# Redesigning a nanobody against corrinoid adenosyltransferase

The target is a bacterial corrinoid adenosyltransferase.

Target sequence: MPISTKKGDKGYTGLLGGRRVPKYHLKPETYGTLDELNSFIGMARATSKDKKVRKILFHIQNHLFIIGSELALSGGERDLLKGEITQKEVGWLNRLSSDFEKLLELTPGFVIYGETQISSLLDVARAVTRRVERLVAKLRSQKMLSNLKILEYLNRLSDVLYLLARYEEKKAHVKPKHPSYSKV

Starting nanobody, numbered sequentially along the chain: QVKLEESGGGLVQAGGSLRLSCAASERLYGISGMAWFRQAPGAEREFVAVIFWSSGRPYYADSVKGRFTISRDNAKVTVYLQMNNLKREDTAVYFCAVASNYSNLTGPGPYDYWGQGTQVTVSS

All structures and binding effects here, however plausible, are computed rather than measured.

## Candidate 1: F52H

The predicted binding outcome for F52H in CDR2, compared with the starting nanobody, is a large loss. Phe52 rests against the target's Leu106, Thr107 and Pro108, whereas the histidine variant cannot be placed reliably. A smaller, more polar ring probably suits this largely nonpolar loop poorly.

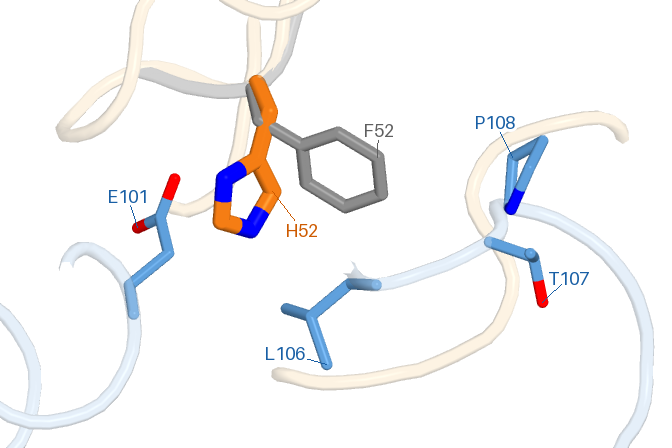
F52H laid onto the earlier pose near target Leu106, Thr107 and Pro108, with the old side chain gray, the new one orange and target residues blue. Each close-up shows one of several predicted models, with close polar atoms joined by dashes; a bond that most other predictions lack is treated as absent in the text.

## Candidate 2: Y59K

Modeling suggests that Y59K in CDR2 greatly loosens binding. Tyr59 lies against target Pro108, and with lysine no dependable complex emerges. Aromatic rings pair well with proline, a fit that a flexible, charged chain is unlikely to reproduce.

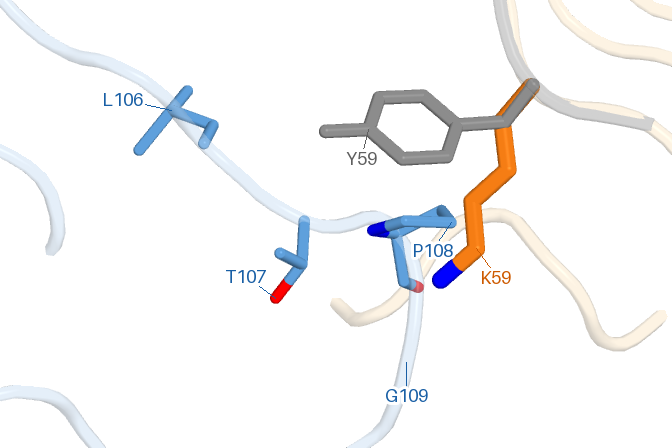
Y59K laid onto the earlier pose beside target Thr107, Pro108 and Gly109.

## Candidate 3: Y102M and N104E

Together, the CDR3 replacements Y102M and N104E appear beneficial to predicted binding. Tyr102 hydrogen-bonds to target Glu101 and contacts Leu106, Asp159, Tyr162 and Leu163. Methionine keeps contact with Asp159 and Tyr162 and adds a backbone hydrogen bond to Asp159. Position 104 trades contact with target Phe110 for a salt bridge to Arg130.

In CDR1, Tyr29 and Ser32 gain hydrogen bonds to target Glu133 and Arg156, respectively. Neither replacement can be credited alone, and both enter the current lead.

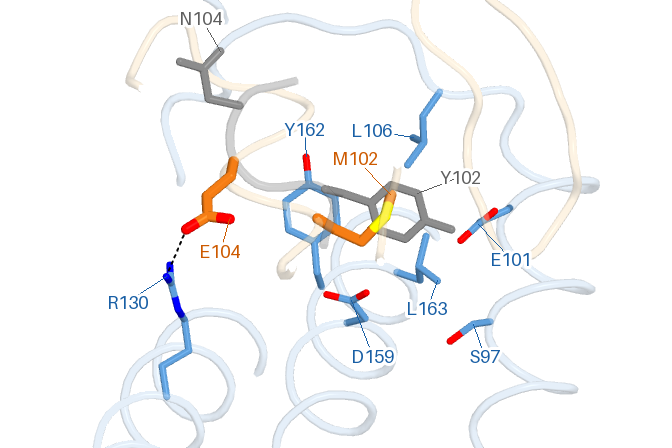
Y102M and N104E with target Glu101, Arg130, Asp159 and Tyr162.

## Candidate 4: P108G

With P108G in CDR3, predicted binding is enhanced over the current lead. The nanobody's proline contacts target Phe110 and Lys183, while glycine makes no lasting contact. A backbone hydrogen bond between nanobody Thr106 and target Phe110 gives way to one between nanobody Leu105 and target Gly109. Glycine's flexibility may let the loop settle more comfortably. P108G is carried forward.

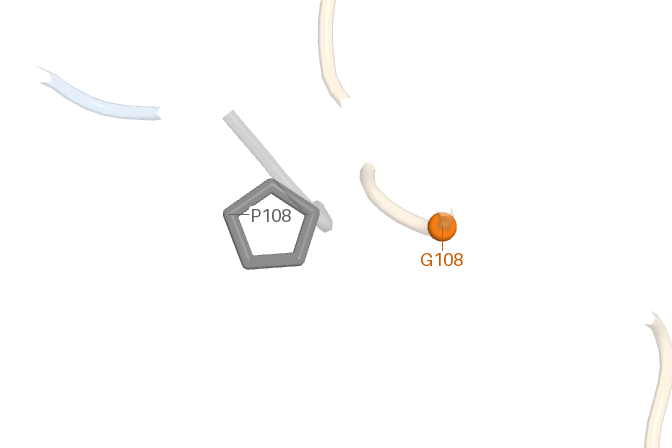
P108G, with the old binder laid onto the new pose and no target residue close enough to be drawn.

## Candidate 5: G107R

The computed outcome for G107R in CDR3, against the current lead, is a gain. Glycine only grazes target Pro108. Arginine lies along that proline and hydrogen-bonds to the backbones of target Pro108 and Val184, so its reach and hydrogen-bond donors plausibly explain the improvement. Nanobody Val50, Asn101 and Met102 also gain contacts with target Pro108, Arg130 and Leu163, respectively. G107R joins the current lead.

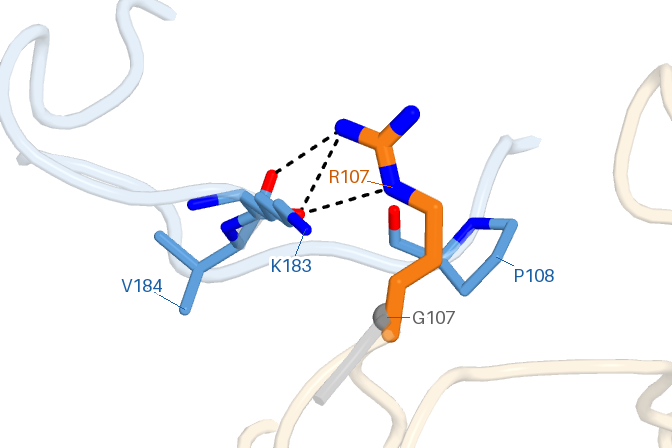
G107R beside target Pro108, Lys183 and Val184.

## Candidate 6: R57A and L105Q

The modeled complex suggests that R57A in CDR2 with L105Q in CDR3 sharply loosens binding. Alanine gives up Arg57's contact with target Glu105 and its hydrogen bond to the backbone of target Leu106. Gln105 meets target Phe110 and bonds to the Val111 backbone, replacing leucine's backbone pairing with Gly109. The whole nanobody shifts, and either replacement could be responsible. Both are dropped.

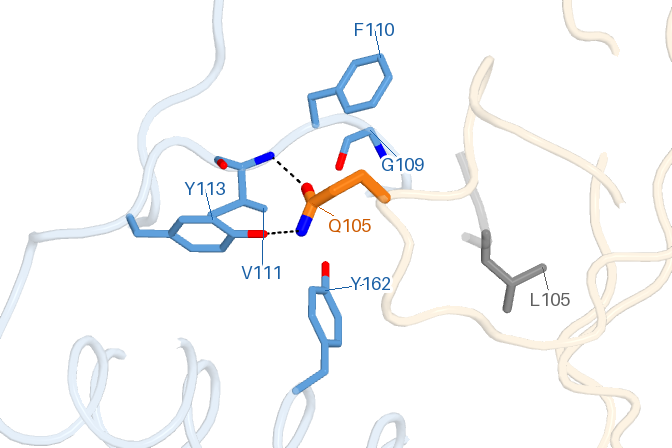
L105Q near target Gly109, Phe110 and Val111, with the old binder laid onto the new pose.

## Candidate 7: S54P

S54P in CDR2 appears inconsequential for predicted binding. Proline retains serine's contacts with target Ser97 and Ser98 and reaches Arg156, but loses the backbone hydrogen bond to Ser98. Nanobody Arg57 gains a salt bridge to target Glu101 while other hydrogen bonds disappear, so the changes may cancel. Ser54 stays.

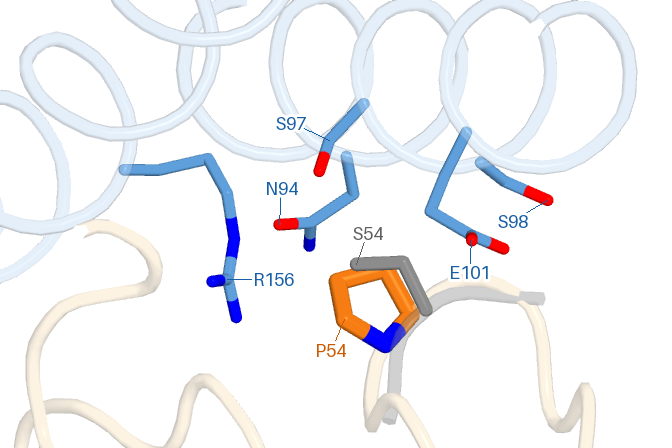
S54P beside target Ser97, Ser98 and Arg156.

## Candidate 8: S100N and L105R

With S100N and L105R in CDR3, predicted binding is greatly diminished. In the current lead, both positions hydrogen-bond through their backbones, Ser100 to target Asn155 and Leu105 to target Gly109. The variant has no trustworthy placement. Larger side chains might disturb these backbone contacts, but the two effects cannot be separated, and neither replacement is kept.

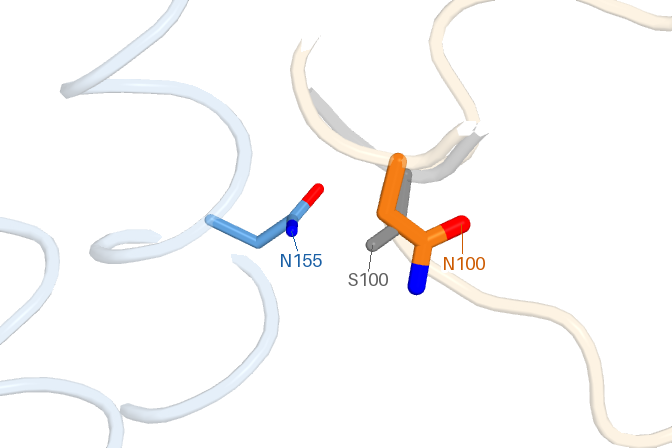
S100N laid onto the earlier pose beside target Asn155.

## Candidate 9: S103G

The predicted outcome for S103G in CDR3 is a wash. Serine hydrogen-bonds to target Arg130 and rests against Tyr162, whereas glycine merely brushes Phe110, Tyr113 and Tyr162. The serine's contacts thus seem dispensable, but with nothing gained, the current lead stands.

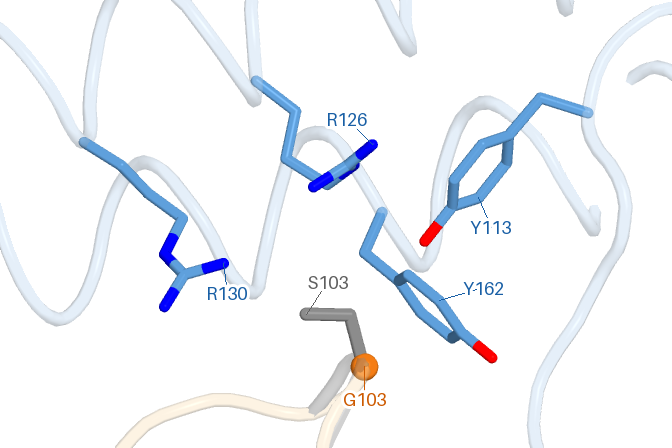
S103G among target Tyr113, Arg126, Arg130 and Tyr162.

## Candidate 10: E104R

The model suggests that E104R in CDR3 leaves binding about the same. Glutamate's salt bridge with target Arg130 becomes a close approach of two positive charges, which should be unfavorable. The contacts do not explain this tolerance, but it cautions against crediting the salt bridge for candidate 3. Glu104 is retained.

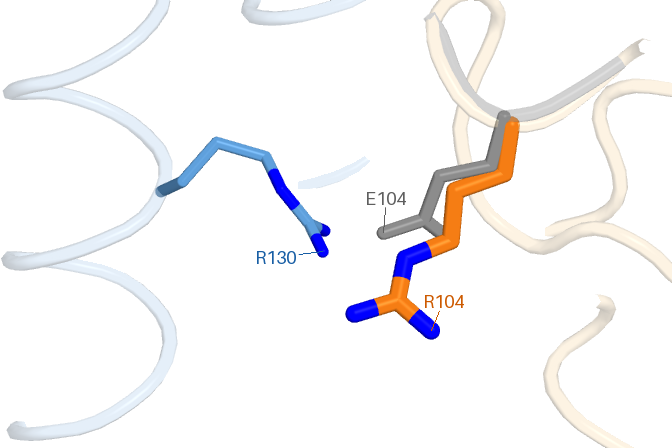
E104R next to target Arg130.

## Candidate 11: S32N and F52Y

S32N in CDR1 with F52Y in CDR2 appears highly detrimental to predicted binding. Ser32 hydrogen-bonds to target Arg156 and Asp159, while Phe52 now lightly touches target Glu101 and the Leu106–Pro108 loop. With both side chains enlarged, the model finds no convincing arrangement. Crowding at either site is possible, and the pair is discarded.

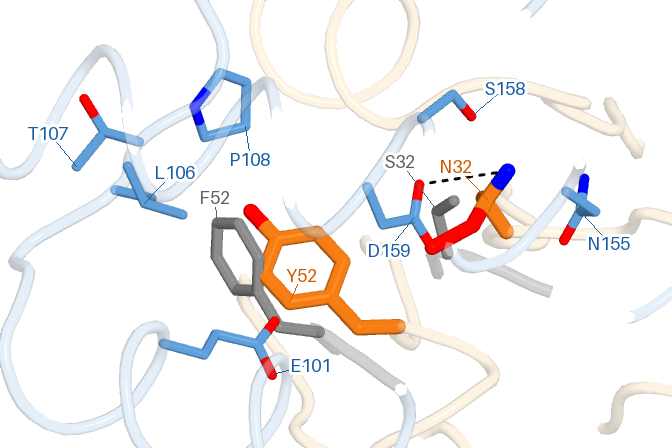
S32N and F52Y with target Glu101, Leu106, Pro108 and Asp159.

## Candidate 12: M102R

With M102R in CDR3, predicted binding is strongly diminished. Arginine keeps methionine's contacts with target Asp159 and Tyr162 and adds a salt bridge to Glu101, but loses Leu163. Nanobody Ser32 and Arg57 each lose a hydrogen bond too. This partly hydrophobic site probably prefers an uncharged occupant, despite the acids bordering it. Met102 stays.

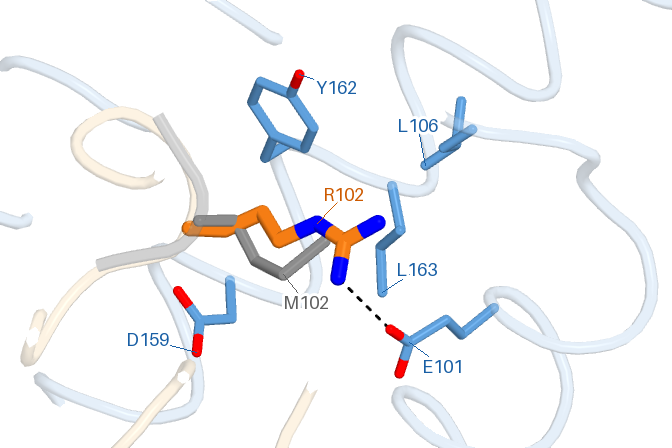
M102R among target Glu101, Asp159, Tyr162 and Leu163.

## Candidate 13: S32P

The computed outcome for S32P in CDR1 is a large loss. Proline lacks a hydroxyl, gives up serine's hydrogen bonds to target Arg156 and Asp159, and only skims Glu101. Nearby Tyr29 loses its hold on target Glu133, Leu151 and Asn155. Serine likely helps position CDR1 as a whole, and it is kept.

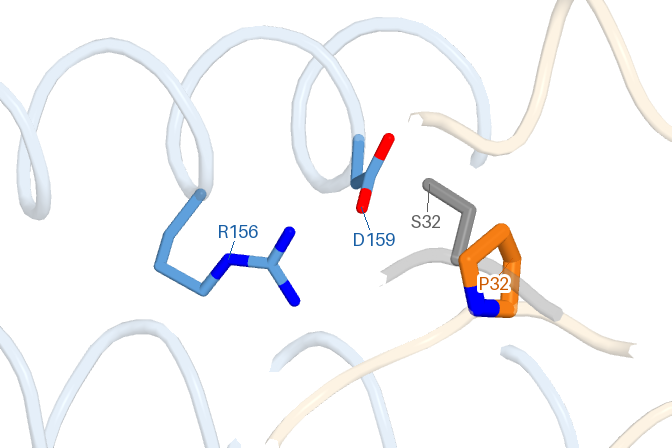
S32P beside target Arg156 and Asp159.

## Candidate 14: F52Y and T106M

The modeled complex suggests that F52Y in CDR2 with T106M in CDR3 loosens binding. Tyr52 presses against target Glu101 and bonds to the Leu106 backbone. Where threonine contacts target Gly109 and Phe110, methionine spreads across Leu106–Pro108 and Tyr162 and pairs with the Gly109 backbone.

However, nanobody Asn101 loses its hydrogen bonds to target Arg130 and Ser158, and nanobody Arg107 approaches the like-charged Arg130. These costs may outweigh the new contacts. Neither replacement can be singled out, and both are dropped.

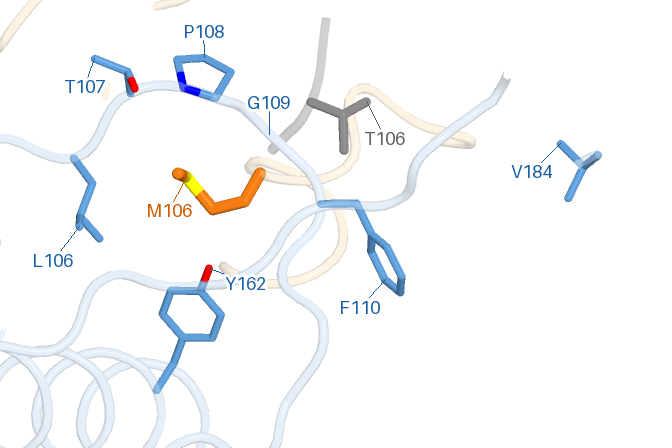
T106M near target Leu106, Pro108, Gly109, Phe110 and Tyr162.

## Candidate 15: R57N and N101H

R57N in CDR2 with N101H in CDR3 appears to make little difference to predicted binding. Asn57 loses arginine's contacts with target Glu105 and Leu106, only grazing Glu101 and Lys102. His101 preserves the hydrogen bond to target Arg130 and exchanges Ser158 for Glu133. Either both replacements are tolerated or one offsets the other. The current lead is unchanged.

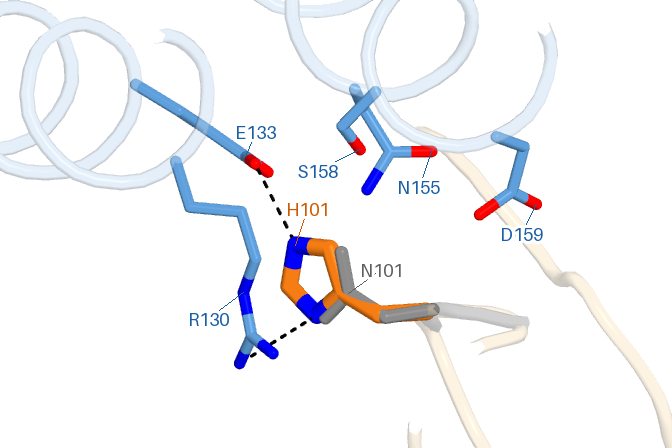
N101H among target Arg130, Glu133 and Ser158.

## Candidate 16: F52M

With F52M in CDR2, predicted binding is diminished. Methionine keeps faint contact with target Glu101 and Leu106 but no longer reaches Thr107 or Pro108. Nanobody Arg57 loses its bond to target Leu106, and nanobody Arg107 stops lying against Pro108. Hydrophobicity alone seems insufficient here, so the ring's shape may support neighboring contacts. Phe52 stays.

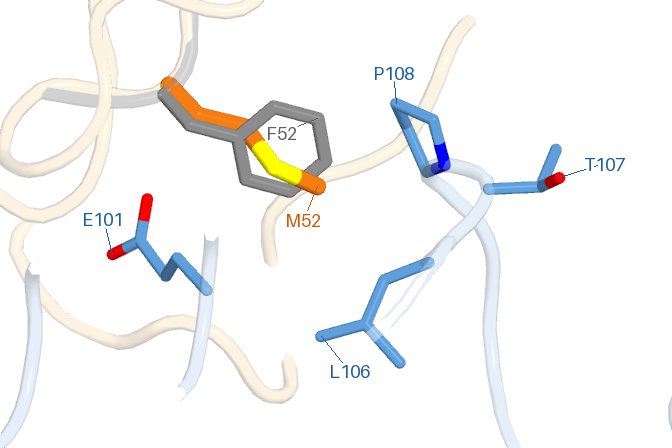
F52M beside target Glu101, Leu106, Thr107 and Pro108.

## The resulting design

Candidate 5 is the best overall, carrying Y102M, N104E, G107R and P108G. It is predicted to bind far better than the starting nanobody, with a confidently modeled interface.

Final sequence: QVKLEESGGGLVQAGGSLRLSCAASERLYGISGMAWFRQAPGAEREFVAVIFWSSGRPYYADSVKGRFTISRDNAKVTVYLQMNNLKREDTAVYFCAVASNMSELTRGGPYDYWGQGTQVTVSS

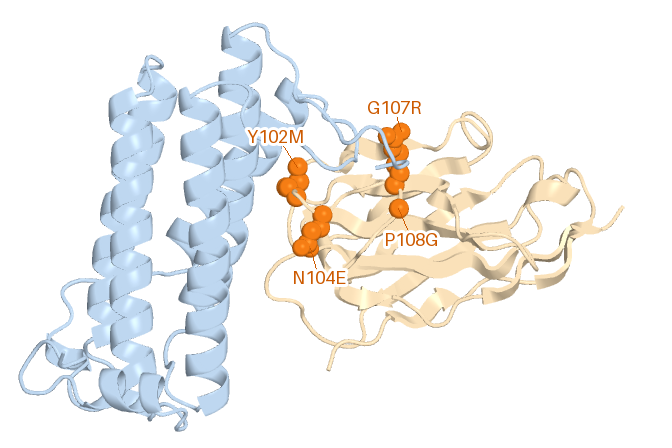
The whole final complex, with the target pale blue, the binder pale orange and side chains that differ from the start as orange spheres.

## What this target wants from a binder

Along the target's Leu106–Phe110 loop, the predictions favor phenylalanine at nanobody position 52 and tyrosine at 59. They also favor a long hydrogen-bond donor, arginine, at 107 and flexible glycine at 108. Leu105 pairs with the loop's backbone and is best left alone, although it was replaced only alongside other changes.

On the target's helices, they favor small, polar Ser32 at Arg156 and Asp159, with Tyr29 holding Glu133 and Leu151. Position 102 suits an uncharged, hydrophobic side chain such as methionine against target Tyr162 and Leu163. Positions 54, 103 and 104 tolerate the replacements tried, as do 57 and 101 in one combination.

The predictions argue against histidine or methionine at 52, lysine at 59, proline at 32 and arginine at 102. Tyrosine at 52 is also suspect, though never tested alone. A new salt bridge is no guarantee of a predicted gain, especially when neighboring contacts are lost.